The target is a GGDEF domain-containing protein from Eisenbergiella, and the sequence shown may be just one domain of it. The binding site is built from helices and the loops beside them, mixing nonpolar patches with charged side chains.

Target sequence: MDYYSVERTACIPAAKASVRASEICILASIDELTGLYNRRYLGELLDKLCKGENAFAVFYMDLNHFKAVNDELGHAAGDAILKEASERMRSCAGGDNPTARIGGDEFVVVCPGSRLAEIKNMESRLREVIEKPFYVDGECRQLSLSIGIAVFPEDGKTYDSLMQKADHRMYQEKKKENQKKESRKK

Starting design, a 70-residue minibinder with three helices: SRALGRTRAERREFRREVRELFREIAAHPGPLTPAERRAMGRKFDAILAKFGFSPSLRASWLRHFLNVIQ

Every structure here is a model, and every effect on binding comes from computation rather than experiment.

## Position 64

Do you think H64V pushes the binder's affinity up or down? Neither, by the prediction. The histidine, in binder helix 3, rests against target I26 and Y41, whereas the shorter valine only grazes target I26 and Y37. The lost packing seems to cost little here, and the starting design remains the running best.

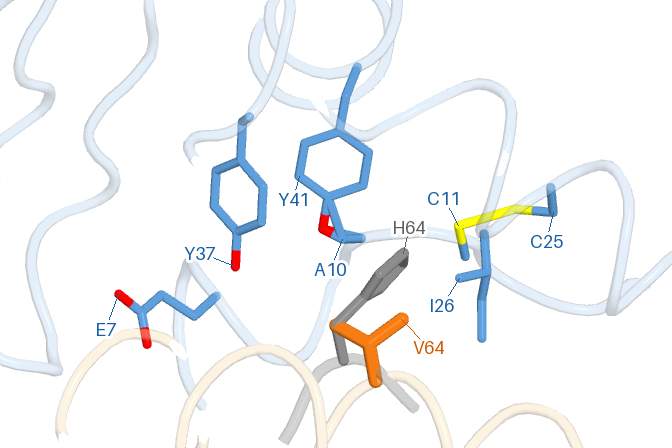
H64V near target I26, Y37 and Y41, with the old side chain gray, the new one orange and target residues blue. Throughout, dashed lines are the polar contacts of just the one model drawn; the discussion ignores those that don't recur across predictions.

## Position 68

Up, down or flat: how does V68L affect predicted binding? Flat. Near the end of helix 3, valine touches target P13, S22 and I26, and its backbone hydrogen-bonds to that serine. Leucine preserves all this and also reaches target C25, but the extra reach brings no clear benefit, so valine stays.

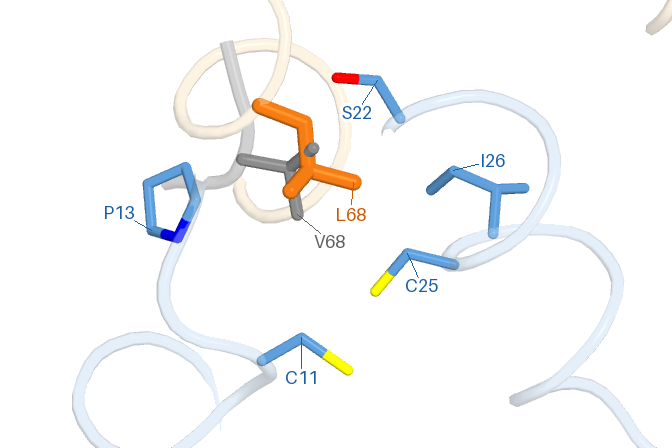
V68L among target P13, S22, C25 and I26.

## Positions 6, 22 and 54

What is the expected outcome of R6Q, F22W and S54D together? Probably diminished binding. In the running best, the binder's loop residues R6 and S54 hydrogen-bond to the target's L33 backbone and E87, respectively, while F22 in helix 1 nestles against target V19, S22, E23 and I26.

The variant cannot be placed reliably and is dropped. Tryptophan may be too bulky, or aspartate may repel target E87, but the causes cannot be separated.

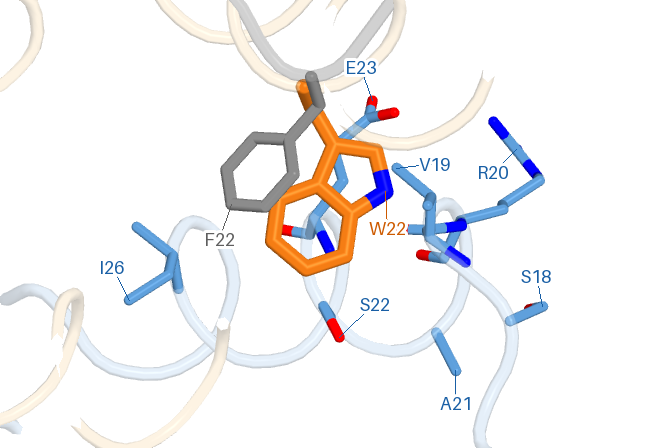
F22W near target V19, S22, E23 and I26, with the variant overlaid on the earlier design's pose.

## Position 9

Does the A9S variant retain less affinity than the running best? No, it is predicted to retain about the same. Neither alanine nor serine at this helix 1 position makes lasting contact with the target, so the added hydroxyl has no evident partner there. Alanine stays.

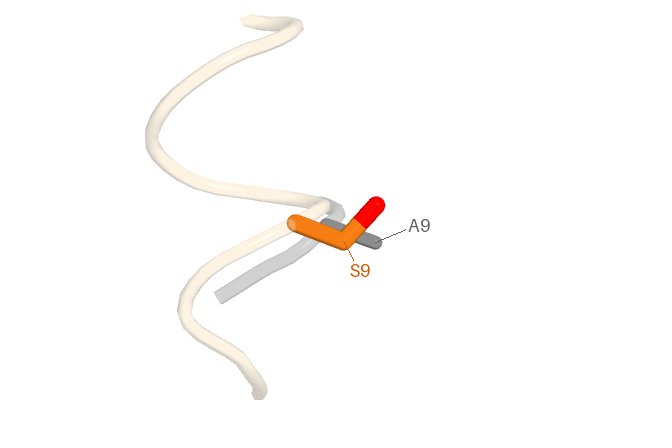
A9S, with no target residue close enough to draw.

## Position 14

Would F14Y be worth keeping? Yes, predicted binding improves, and this becomes the running best. The phenylalanine in helix 1 lies against target I30, while tyrosine only brushes target L27 and I30.

Elsewhere, binder R15 gains packing with target L27 and binder F65 with target I26, although binder F53 leaves target G35. The benefit may come from this resettling, since the tyrosine's own contacts do not explain it.

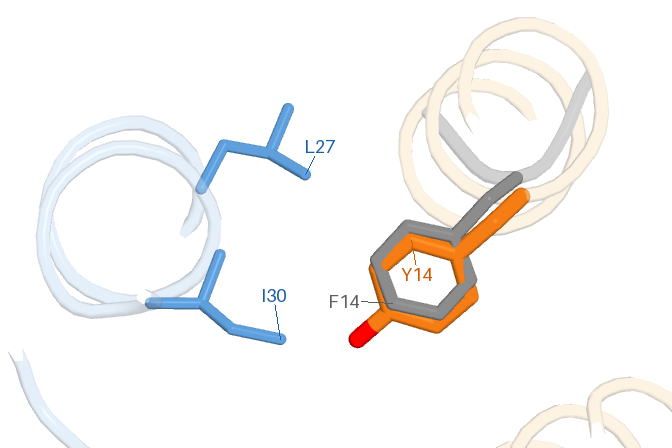
F14Y beside target L27 and I30.

## Positions 54 and 61

Which way would you expect S54A with W61R to move affinity? Down, in the model. Alanine sits against target E87, which serine now scarcely reaches. In helix 3, tryptophan covers target S29, I30 and Y37 and hydrogen-bonds to the target's G35 backbone. Arginine still touches I30 and Y37 but hydrogen-bonds to S29 instead.

Binder S60 also loses its backbone hydrogen bond to target Y37. The lost bonds may contribute to the decline, and the pair is not kept.

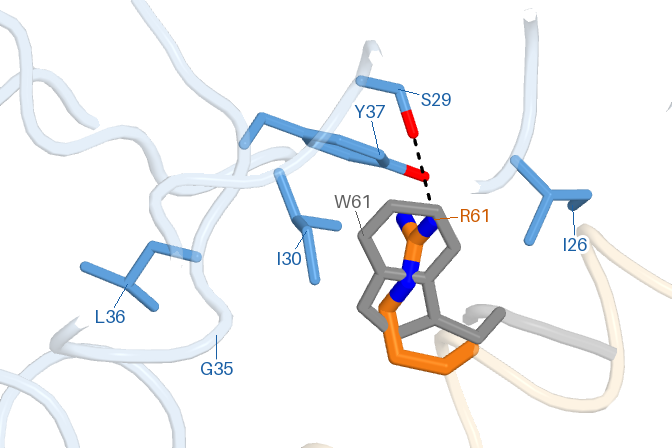
W61R among target S29, I30, G35 and Y37.

## Positions 54 and 57

Is computed binding up, down or flat with S54A and L57I? Down. Alanine again meets target E87. Leucine in helix 3 contacts target G35, L36 and R90, while isoleucine, which branches closer to the backbone, misses L36.

The backbone hydrogen bond from binder S60 to target Y37 disappears, as does the salt bridge from binder R63 to target D96. Helix 3 may be seated less well, and the running best is unchanged.

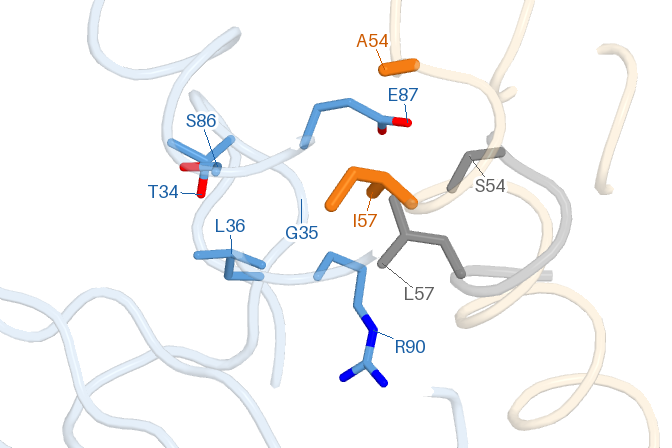
L57I and S54A near target G35, L36, E87 and R90.

## Positions 4 and 22

What should we expect from L4S with F22Y? Probably greatly diminished binding. Leucine in the binder's opening loop only skims target I30, E32, L33 and G35, whereas binder F22 is well packed against the target helix.

No dependable pose emerges, and the variant is discarded. Tyrosine's hydroxyl may be hard to accommodate in that close fit, though this pair alone cannot establish it.

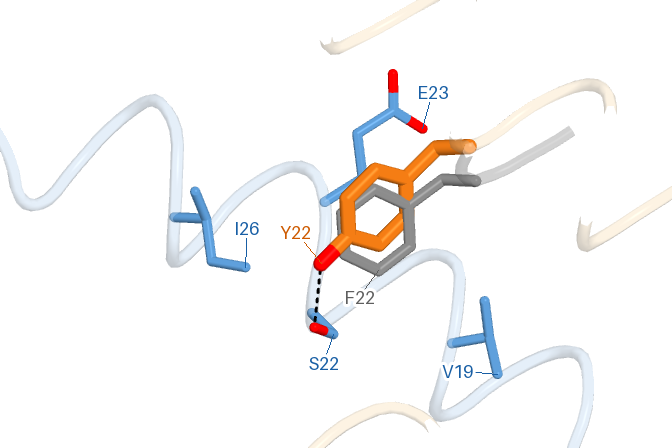
F22Y against target V19, S22, E23 and I26.

## Positions 5, 57 and 61

Does the variant with G5M, L57I and W61R hold less affinity than the running best? No, it is predicted to hold more, and it takes over. Glycine in the opening loop has no steady partner, while methionine reaches target E32. This time isoleucine keeps target G35, L36 and R90, and arginine keeps the hydrogen bond to the target's G35 backbone along with packing on I30 and Y37.

The pose shifts, bringing binder F53 onto target T34 and G35, though binder S60 loses its bond to target Y37. L57I and W61R each fared badly alongside S54A, so their effects seem to depend on context. No single substitution can claim the gain.

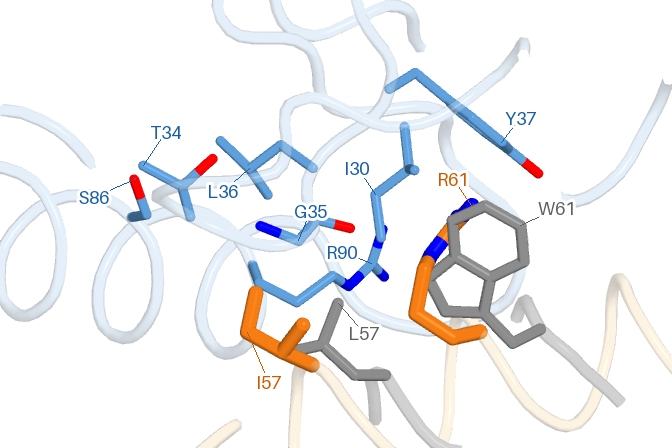
W61R and L57I near target I30, G35, L36, Y37 and R90.

## Position 4

If L4S were adopted alone, would it be worth keeping? Yes, modelled binding improves, giving a new running best. In the shifted pose, leucine hardly touches target K83, while serine settles against it. A small polar residue may suit this charged neighbor better, even though binder S54 loses a hydrogen bond to target E87 and binder R61 loses packing with target I30.

This casts suspicion on F22Y in the earlier pair, although the surrounding design has since changed.

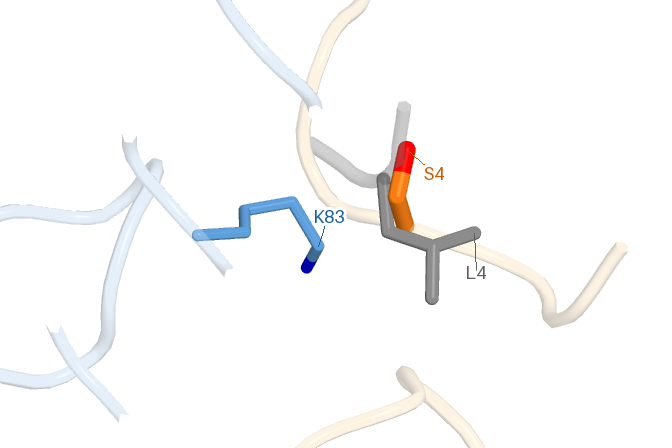
L4S beside target K83.

## Positions 18 and 54

What is your view on V18K with S54R: does affinity rise or fall? It is predicted to fall sharply. Valine in helix 1 makes a nonpolar contact with target L27, and the serine lies against target E87.

The variant finds no convincing placement and is set aside. Lysine may bring charge into a greasy contact, and arginine may be too large despite the acidic neighbor, but neither is tested alone.

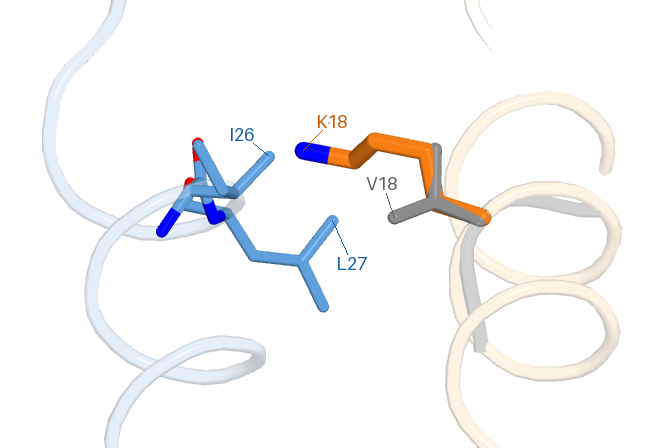
V18K near target I26 and L27, with the variant overlaid on the earlier design's pose.

## Position 6

Up, down or flat for R6M? Far down, the prediction says. The loop arginine now lies against target D79, while methionine finds no lasting partner. The pose shifts, and despite some new contacts, binder Y14 leaves target I30, binder S56 leaves target S91, and binder R61 loses a hydrogen bond to target Y37.

A positive charge beside that aspartate plausibly helps hold the binder in position. Arginine stays.

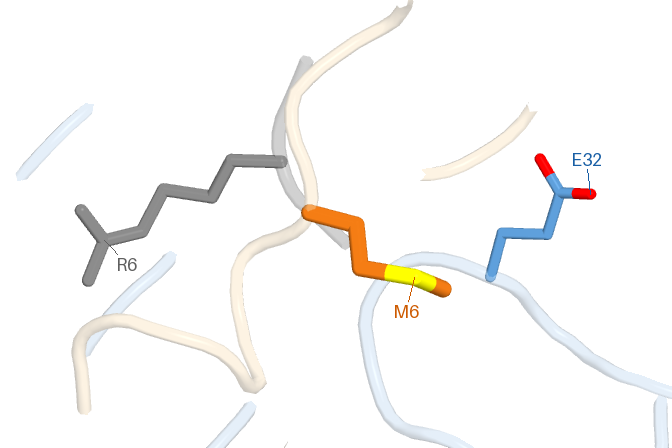
R6M and target E32, with the old binder overlaid on the new pose.

## Positions 10 and 54

What outcome is expected from E10A with S54A? Probably improved binding, and the pair enters the running best. Position 10, in helix 1, has no steady target contact before or after, and alanine at 54 touches target E87 just as serine does.

The differences lie nearby. Binder S56 gains backbone and side-chain hydrogen bonds to target E87 and binder I57 reaches target S86, while hydrogen bonds to target S91 and Y37 are lost. Helix 3 may sit better, but S54A also appears in two weaker variants and cannot be credited alone.

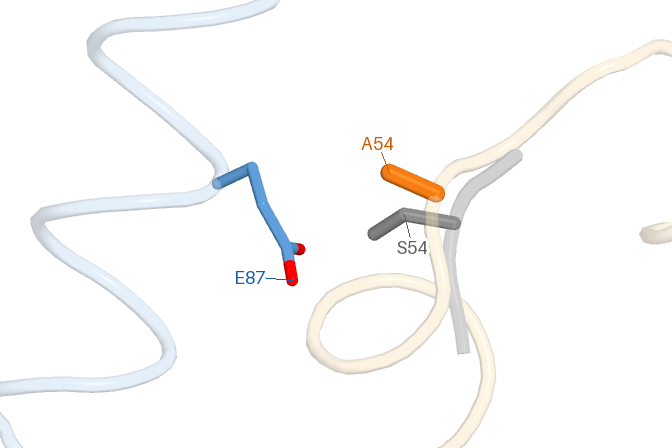
S54A next to target E87.

## Position 64 again

Does H64R retain less affinity than the running best? Yes, much less, as computed. Histidine now packs against target I26, Y37 and Y41 and hydrogen-bonds to Y41. Arginine keeps both tyrosines and adds hydrogen bonds to target S29 and the C25 backbone, but gives up I26. Binder I57 also loses target S86.

More hydrogen bonds need not mean a better interface. Since the small valine was tolerated earlier, arginine's length or charge may be the difficulty. Histidine stays.

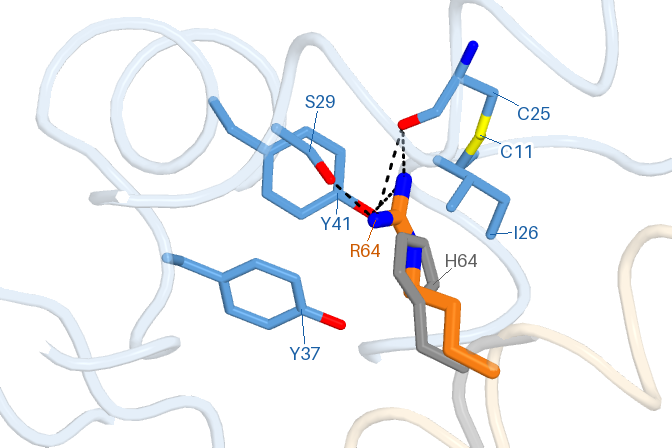
H64R among target C25, I26, S29, Y37 and Y41.

## Position 68 again

Would V68T be worth adopting? Not especially, as predicted binding barely changes. Threonine resembles valine in shape and keeps both the packing with target S22 and I26 and the backbone hydrogen bond to that serine. Binder R61 and R63 exchange some partners without net benefit, so valine remains.

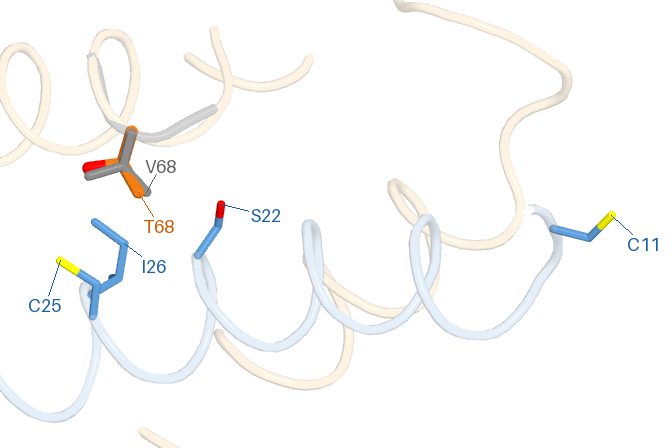
V68T beside target S22, C25 and I26.

## Positions 37, 54 and 64

Would you say R37M, A54L and H64S together raise or lower affinity? They lower it greatly in the model. Binder R37, in helix 2, has no steady target contact, binder A54 abuts target E87, and binder H64 engages target I26, Y37 and Y41.

The variant's pose is too uncertain to read, and it is not kept. Leucine may crowd the glutamate, or serine may leave too little surface for the tyrosines.

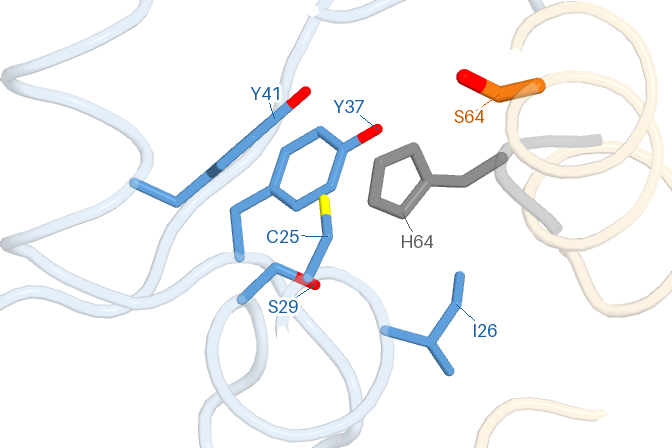
H64S near target I26, Y37 and Y41, with the variant overlaid on the earlier design's pose.

## Positions 11, 53 and 70

Up, down or flat with R11Y, F53N and Q70L? Steeply down, by prediction. Binder R11 in helix 1 lies against target E32, the binder's loop residue F53 covers target T34 and G35, and its terminal Q70 makes no lasting contact.

No reliable pose is found, and the running best stands. Losing a positive charge beside the glutamate or an aromatic ring over the target loop could each be responsible.

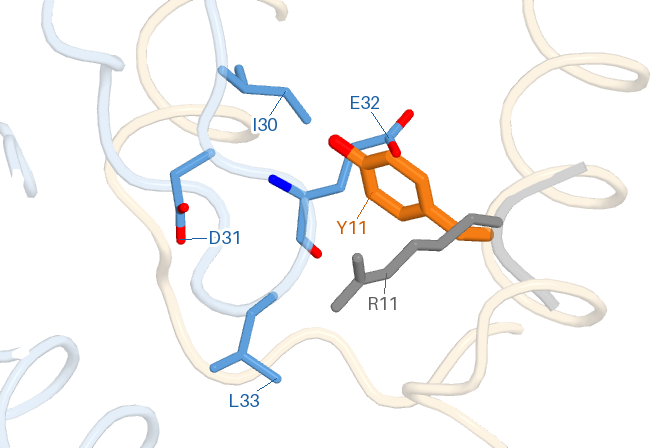
R11Y near target I30, E32 and L33, with the variant overlaid on the earlier design's pose.

## What the target wants

The best design overall carries L4S, G5M, E10A, F14Y, S54A, L57I and W61R. It is predicted to bind far better than the start, with a confidently modelled interface.

Final design: SRASMRTRAARREYRREVRELFREIAAHPGPLTPAERRAMGRKFDAILAKFGFAPSIRASRLRHFLNVIQ

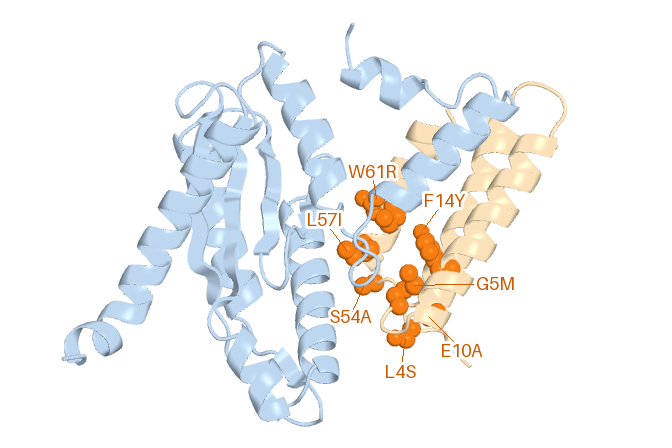
The final complex, with the target pale blue, the binder pale orange and side chains that differ from the start as orange spheres.

The predictions favor a nonpolar center over target V19, I26, L27 and I30, supplied by binder Y14, V18, F22, I25, A26, F44 and F65. Binder F53, I57 and R61 cover the target loop from T34 to Y37. Around these, binder R6, R15, R19 and R63 form salt bridges with target D79, E32, E23 and D96, respectively. Several of these positions are never varied, so their importance is inferred from contacts.

The models also favor serine at binder position 4 and a small residue at 54, beside the hydrogen bonds from binder S56 to target E87. Binder position 68 accepts valine, leucine or threonine, perhaps because its hydrogen bond uses the backbone.

The clearest things to avoid, by prediction, are replacing binder R6 with methionine and placing arginine at 64. Larger rings at binder position 22, lysine at 18, bulky or charged residues at 54, and loss of R11 or F53 are also suspect, though each is seen only in combination with other substitutions.